# Minibinder edits against an Oscillospiraceae GNAT family acetyltransferase

The target was a GNAT family acetyltransferase from Oscillospiraceae, possibly a single domain of it.

Target sequence: MFDMQKLVYFTEGNRFAGSHSEGGGLIRYRVEPDRENEKLLAWCWHEDLCFERAKEKSEESFPLTQEGLDALVLWLQERFEEHT

Starting binder: GKKRRLKKLLKKAIKIMKKAKKYYKDRKKFKKLAKEAIKVLNKIMKELKDDEDNYFESDLRFIVINLDYQSRHGPEGIGNTLSNLKNLANEFQ

This is the structural model for those sequences.
């Protein structure tokens, strides 16, 4: 469903952006590691606009762990399903 | 003008990345094409650097970060990276 990176990508400090479209629905998202606080920071929005221009973003944080990354992916799936 | 030139550069980067995706199983060709796309994307970011309305810079930077990782570790996720760039290009009028 979502083409997310592996945990090691984020524990190495890399930032990630993605999108998913299906059945006329769209979700765009951004994920950043916060190594200092051991978290994954996530944003998503449904407008076909870049991050800076999107006006209605959802925001959430998860532990910088495999369980946290799995929860992040589930969160994105739920946000997508709510808007399709 | 500048906007027309940037649109051409965006299309060029997309074309290179589409070609890179076709070489999913050829790590050498994929890496070479990914590096070529990064050079084009960096040129776009450089030309946008002093533009007060540069809303796309962070999105381009995320694309370059992901593509650089793929050039070093393999093509997994290239479809997402290409989609991100296409979305940006569609927004760039």
């Amino acid at each position: 469903m979502f083409d997310m990176q592996k945990l090691v990508y984020f524990t190495e400090g890399n930032r990630f952006a993605g999108s998913h479209s299906e059945g006329g629905g769209l979700i765009r998202y951004r994920v950043e590691p916060d190594r200092e606080n051991e978290k994954l920071l996530a944003w998503c929005w449904h407008e076909d606009l870049c991050f800076e221009r999107a006006k209605e973003k959802s925001e959430e944080s998860f532990p910088l762990t495999q369980e946290g990354l799995d929860a992040l992916v589930l969160w994105l799936q739920e946000r997508f399903e709510e808007h399709t | 003008g500048k906007k027309r030139r940037l649109k051409k550069l965006l299309k060029k980067a997309i074309k290179i990345m589409k070609k890179a995706k076709k070489y999913y199983k050829d790590r050498k060709k994929f890496k070479k094409l990914a590096k070529e796309a990064i050079k084009v994307l960096n040129k776009i970011m450089k030309e946008l650097k002093d533009d007060e309305d540069n809303y796309f810079e962070s999105d381009l930077r995320f694309i370059v970060i992901n593509l650089d990782y793929q050039s070093r570790h393999g093509p997994e996720g290239i479809g997402n990276t290409l989609s991100n760039l296409k979305n940006l290009a569609n927004e760039f009028q």

None of these binders was made or assayed, so all structures and binding effects are predictions.

## 1. E91A

The E91A mutant was predicted to bind much more weakly than the parent sequence. In the binder's fourth helix, Glu91 had formed salt bridges with target Arg28 and Arg53, packed against Leu49 and Cys50, and hydrogen-bonded to the Cys50 backbone. The alanine mutant could not be placed reliably, probably because a methyl group offers neither the charge nor the reach.

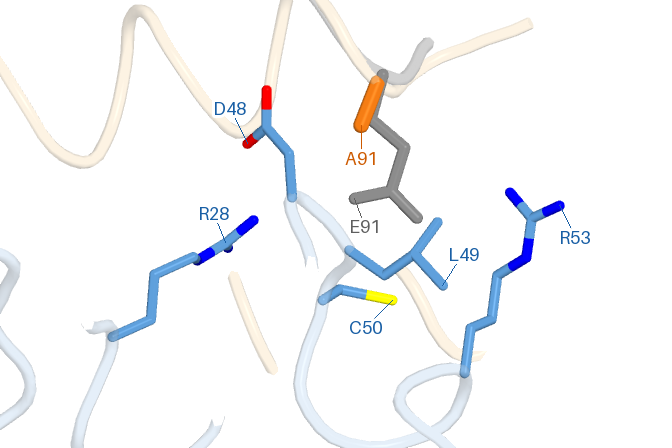
E91A overlaid on the parent's pose near target Arg28, Cys50 and Arg53, with the old side chain gray, the new one orange and target residues blue. Dashes in these pictures mark polar contacts in a single prediction; the description keeps to bonds found in a majority of the models.

## 2. F56V

F56V was expected to give a far weaker binder. Phe56, in the binder's third helix, had rested on target Cys50, and with valine the binding arrangement became uncertain. Valine may be too short to cover that spot, and its branching suits helices poorly.

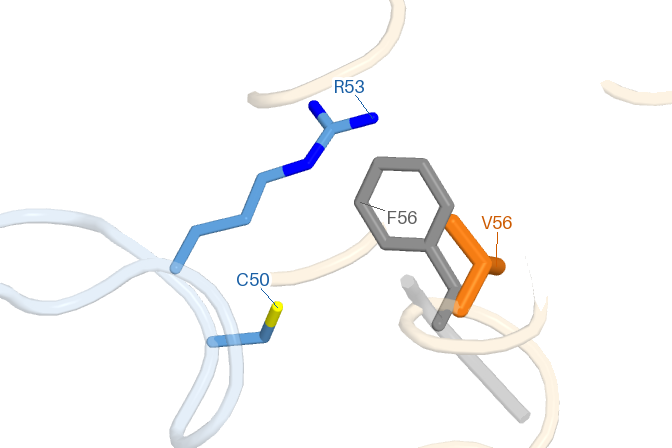
F56V beside target Cys50 and Arg53.

## 3. I65L

By the model, I65L made the binder less likely to bind. Ile65, in the third helix, had packed against target Asn14 and Arg15, whereas leucine only grazed Arg15. Binder Tyr69 picked up Asn14, and binder Asn66 switched its hydrogen bond from target Gln5 to Tyr9, but these shifts apparently did not compensate.

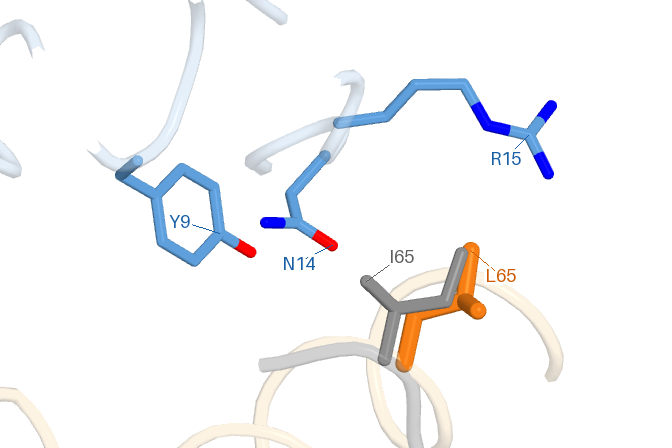
I65L near target Tyr9, Asn14 and Arg15.

## 4. D59L

The D59L mutant was predicted to bind far more weakly. From the third helix, binder Asp59 had paired with target Arg28 and Arg30, packed on Cys50 and hydrogen-bonded to the Phe51 backbone. Leucine can make none of those polar interactions, which may explain why no dependable complex emerged.

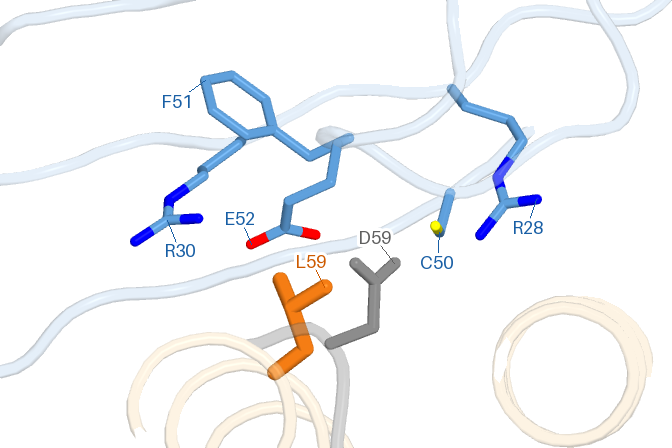
D59L among target Arg28, Arg30, Cys50 and Phe51.

## 5. L88M

With L88M, binding was much less likely, by the model. Leu88, in the binder's fourth helix, had only brushed target Cys50, yet methionine left the docking unresolved. So slight a contact does not explain the loss.

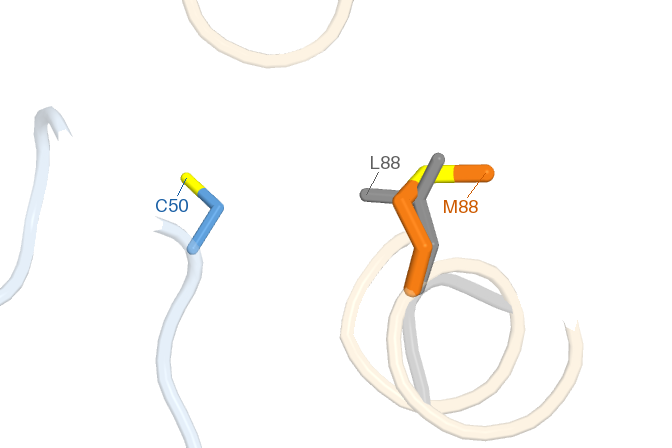
L88M overlaid on the parent's pose beside target Cys50.

## 6. D59E

The D59E mutant was expected to be a much weaker binder. Glutamate kept the charge that binder Asp59 had presented to target Arg28 and Arg30, but no trustworthy pose resulted. Length therefore seemed to matter too: an extra methylene may misalign the carboxylate with the arginines and the Phe51 backbone.

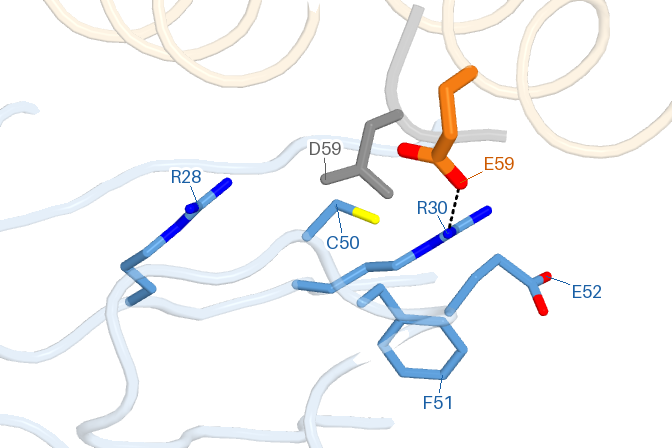
D59E near target Arg28, Arg30 and Phe51.

## 7. D59R

D59R was predicted to make the binder bind much more weakly. It put a long, positive side chain where Asp59 had met target Arg28 and Arg30, and the model found no convincing placement. Repulsion was plausible, although the leucine and glutamate results suggested that losing aspartate's fit was enough.

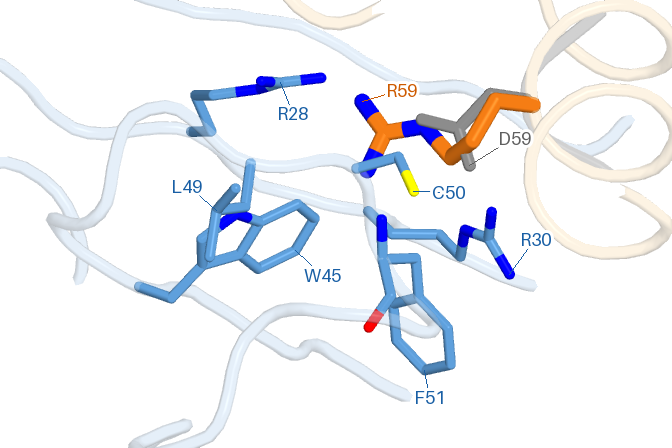
D59R overlaid on the parent's pose near target Arg28, Arg30 and Cys50.

## 8. N80Y

The model rated the N80Y mutant far less likely to bind. Asn80, early in the binder's fourth helix, had packed on target Asp3 and hydrogen-bonded to the Ala17 backbone. Tyrosine gave no reliable complex, perhaps because its ring was too large for the space.

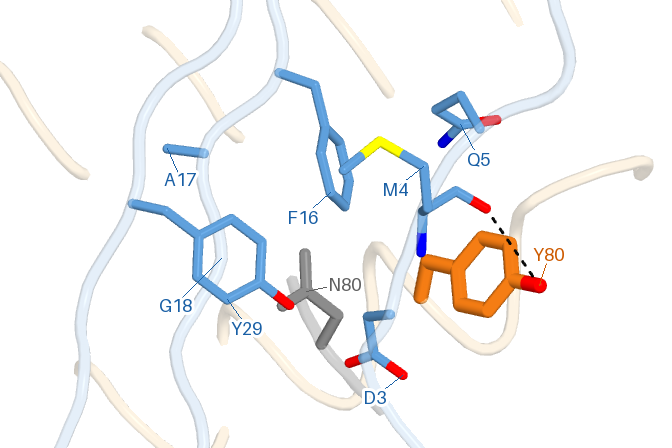
N80Y near target Asp3, Phe16 and Ala17.

## 9. Q70M/E76Q/N84L

The Q70M/E76Q/N84L mutant was predicted to bind much more tightly and became the parent sequence. In the binder's fourth helix, Leu84 traded asparagine's hydrogen bond to the target Ala17 backbone for packing along Ala17, Gly18 and Ser19, a small-residue strand that could suit a nonpolar partner.

In the binder's loop, Glu76 had scarcely reached target Lys6; Gln76 packed on it and hydrogen-bonded to the Met4 backbone and, through its own backbone, to Gln5. The binder's Gly77 backbone also engaged target Asp3. Met70 merely skimmed target Gln5, where Gln70 had made no lasting contact. No single edit could be credited.

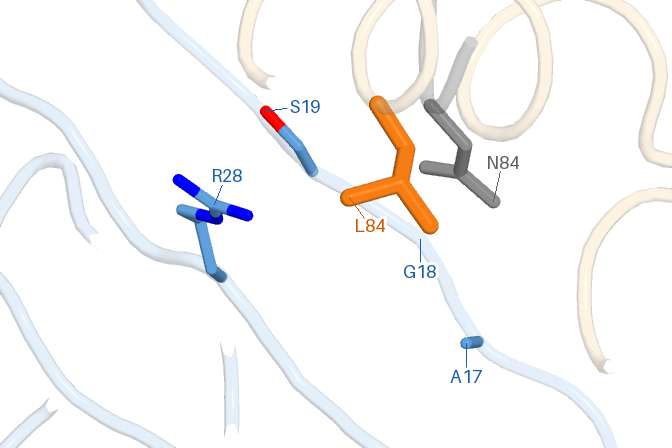
N84L against target Ala17, Gly18 and Ser19.

## 10. F62I/N90R/F92A

F62I/N90R/F92A left predicted binding about unchanged and was not kept. In the binder's third helix, Ile62 retained phenylalanine's packing on target Arg15, Phe16, Ala17 and Arg30 but lost Glu32. Binder Arg90 added a salt bridge to target Asp48 where asparagine had made no steady contact, and position 92 stayed off the interface. Gains and losses may have cancelled.

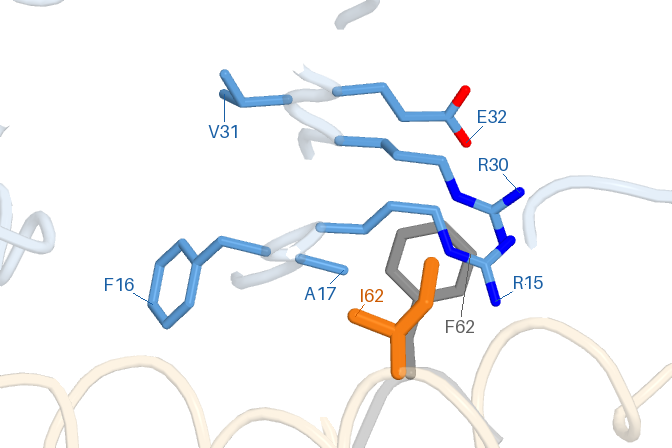
F62I near target Arg15, Phe16, Arg30 and Glu32.

## 11. I65Q/N66A/N80A

The I65Q/N66A/N80A mutant was expected to be a stronger binder and became the parent sequence. Binder Ile65 had by then packed only on target Arg15; glutamine hydrogen-bonded to that residue's backbone and to Asn14, plausibly a better match for this polar loop.

Binder Ala66 stayed against target Phe16 but gave up hydrogen bonds to Tyr9 and Ala17. Binder Ala80 shed asparagine's bonds to target Ser19 and Tyr29, packed on Asp3 and Phe16, and bonded to Asp3 through its backbone. Small side chains may have allowed a closer fit, though the edits were not separated.

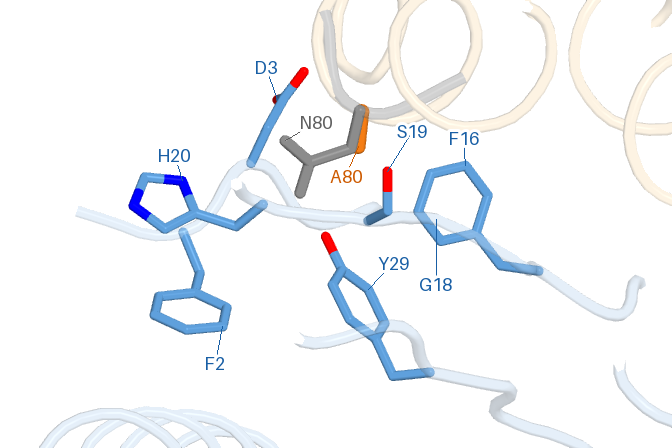
N80A near target Asp3, Phe16, Ser19 and Tyr29.

## 12. F62I

On its own, F62I was predicted to bind more tightly, and this mutant became the parent sequence. Binder Ile62 again covered target Arg15, Phe16, Ala17 and Arg30 without reaching Glu32, while binder Leu84 lost a backbone hydrogen bond to target Ser19. The contacts did not explain the gain. Either the different parent or the accompanying edits could account for the neutral result in mutant 10.

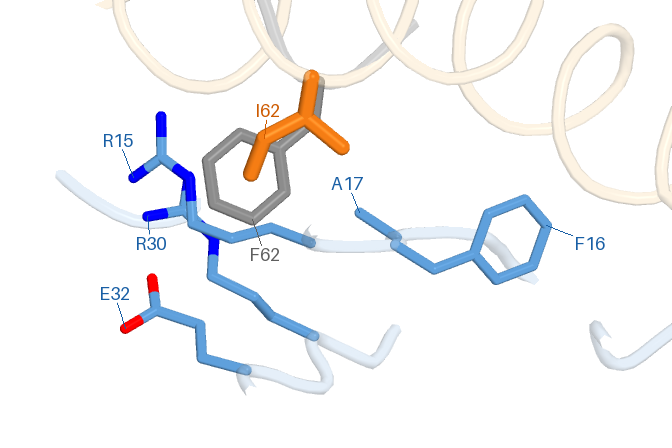
F62I against target Arg15, Phe16, Ala17 and Arg30.

## 13. G77R

G77R made binding less likely, by the model. The binder's loop had hydrogen-bonded to target Asp3 through the Gly77 backbone. Arginine formed a salt bridge with Asp3 and reached Met4, Gln5 and Phe16, but binder Gln76 lost its bonds to target Met4 and Gln5, and binder Ala66 left Phe16. The large side chain seemingly displaced useful neighbors.

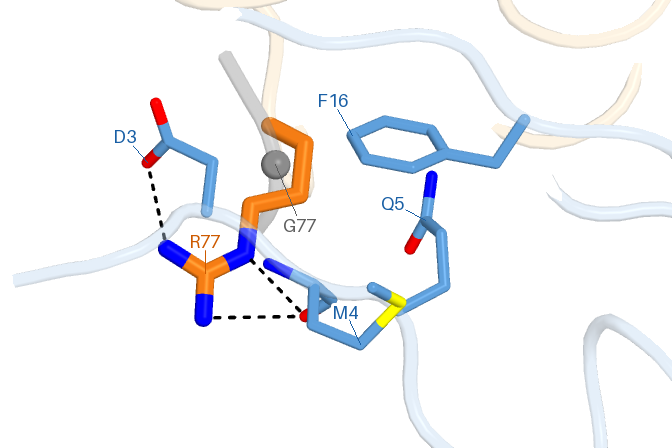
G77R among target Asp3, Met4, Gln5 and Phe16.

## 14. Y69W/T81F/E91A

The Y69W/T81F/E91A mutant was expected to be a far weaker binder. Binder Trp69 extended tyrosine's packing on target Tyr9 to Val8 and Glu12, and binder Phe81 packed on target Phe16 and Ala17, where threonine had only grazed Phe16. However, Ala91 lost all of glutamate's interactions, and binder Gln65 let go of target Asn14 and Arg15. Mutant 1 made E91A the likeliest cause, leaving the aromatic edits' value unknown.

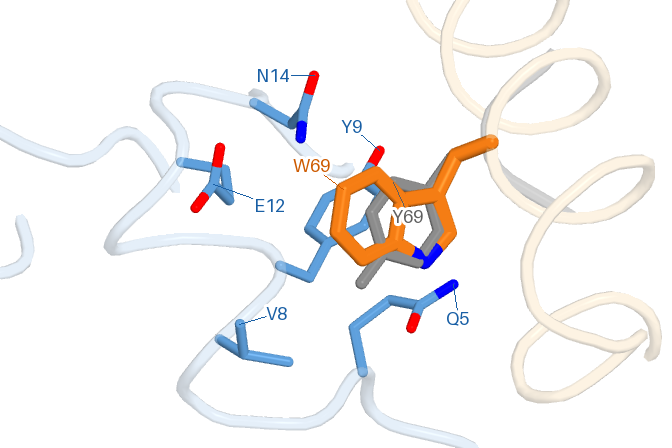
Y69W near target Val8, Tyr9 and Glu12.

## 15. Q65N/L84D/N87L

With Q65N/L84D/N87L, the model saw binding as about equally likely, so the parent sequence stayed. The shorter binder Asn65 kept a hydrogen bond to target Asn14 but lost the Arg15 backbone. Binder Asp84 still packed on target Ala17 and Gly18 and added a salt bridge to Arg28. Binder Leu87 stayed against that arginine but lost asparagine's bond to Ser19. The new ion pair may have offset the missing hydrogen bonds.

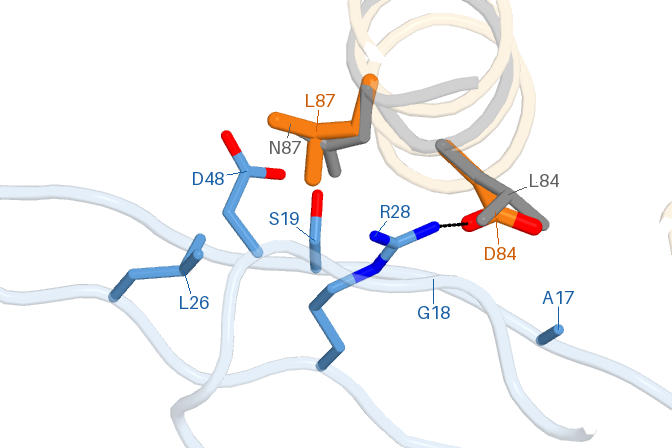
L84D/N87L near target Ala17, Gly18, Ser19 and Arg28.

## 16. Y55F

The Y55F mutant was predicted to bind about as tightly as the parent sequence and was not adopted. From a binder loop, either ring packed on target Glu52 and Arg53, suggesting that the hydroxyl contributed little.

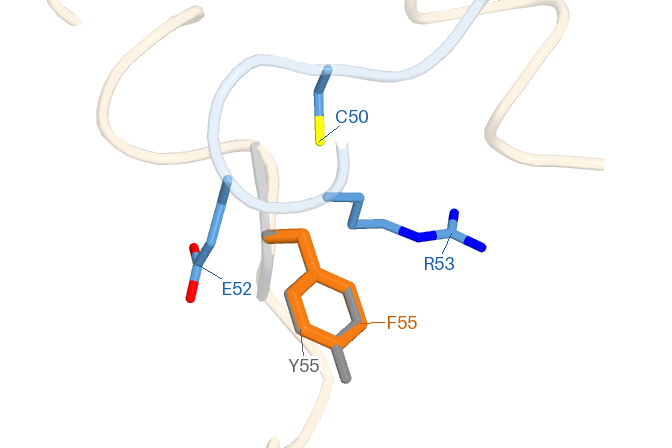
Y55F against target Glu52 and Arg53.

## 17. F56I/D59Q/A80L

F56I/D59Q/A80L was expected to yield a much weaker binder. The binder gave up the ring on target Cys50, the charge paired with Arg30 and the small side chain against Asp3 and Phe16, and its placement became uncertain. Each position had proved sensitive before, so the loss could not be assigned to one edit.

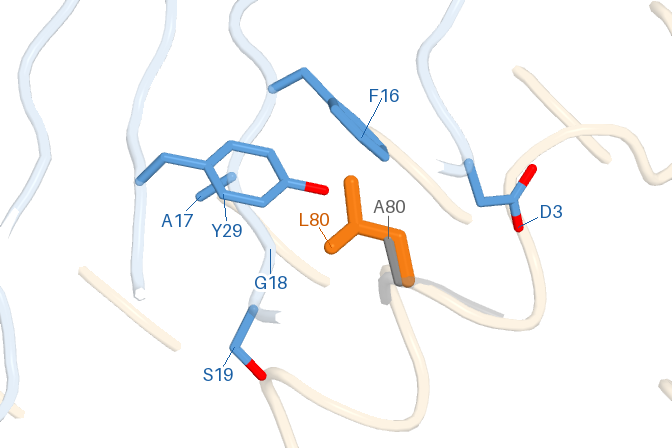
A80L overlaid on the parent's pose near target Asp3, Phe16 and Ala17.

## 18. K25H/K35E/N87D

The K25H/K35E/N87D mutant was expected to be a comparable binder and was not carried forward. Binder positions 25 and 35 made no lasting target contact before or after. Binder Asp87 kept asparagine's hydrogen bond to target Ser19 and gained a salt bridge with Arg28, but sat near Asp48, whose like charge may have cancelled the benefit.

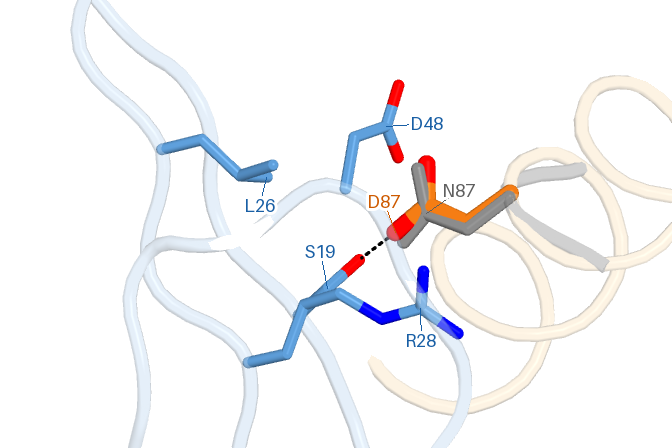
N87D near target Ser19, Arg28 and Asp48.

## What the predictions favored

The best design was mutant 12, which carried F62I/I65Q/N66A/Q70M/E76Q/N80A/N84L and was predicted to bind much more tightly than the starting binder, with a confidently modelled interface.

Final binder: GKKRRLKKLLKKAIKIMKKAKKYYKDRKKFKKLAKEAIKVLNKIMKELKDDEDNYFESDLRIIVQALDYMSRHGPQGIGATLSLLKNLANEFQ

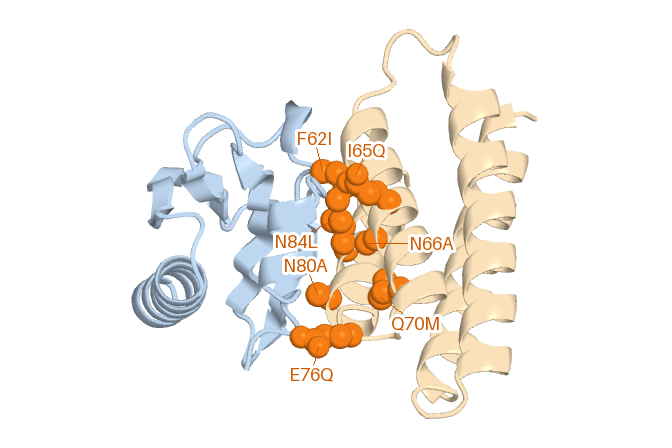
The final complex, with the target pale blue, the binder pale orange and side chains changed from the start as orange spheres.

The predictions favored acidic binder residues facing the target's arginines: Asp59 at Arg30 and the Phe51 backbone, and Glu91 at Arg28 and Arg53. Binder Phe56 on target Cys50 and the neighboring binder Leu88 were also best retained.

Along the target strand from Phe16 to Ser19, they favored compact nonpolar binder residues: Ile62 and, as parts of combined edits, Ala66, Ala80 and Leu84. The target's loops suited hydrogen-bonding partners, with binder Gln65 at Asn14 and Arg15, and binder Gln76 and the backbone of residues 77 to 80 at Asp3 through Lys6. Binder position 55 accepted either ring tried, while 84 and 87 tolerated aspartate within combined edits.

The predictions argued against replacing binder Asp59, even with glutamate, shortening Glu91 or Phe56, or adding bulk at 77 or 80. An extra salt bridge alone was no assurance of tighter predicted binding.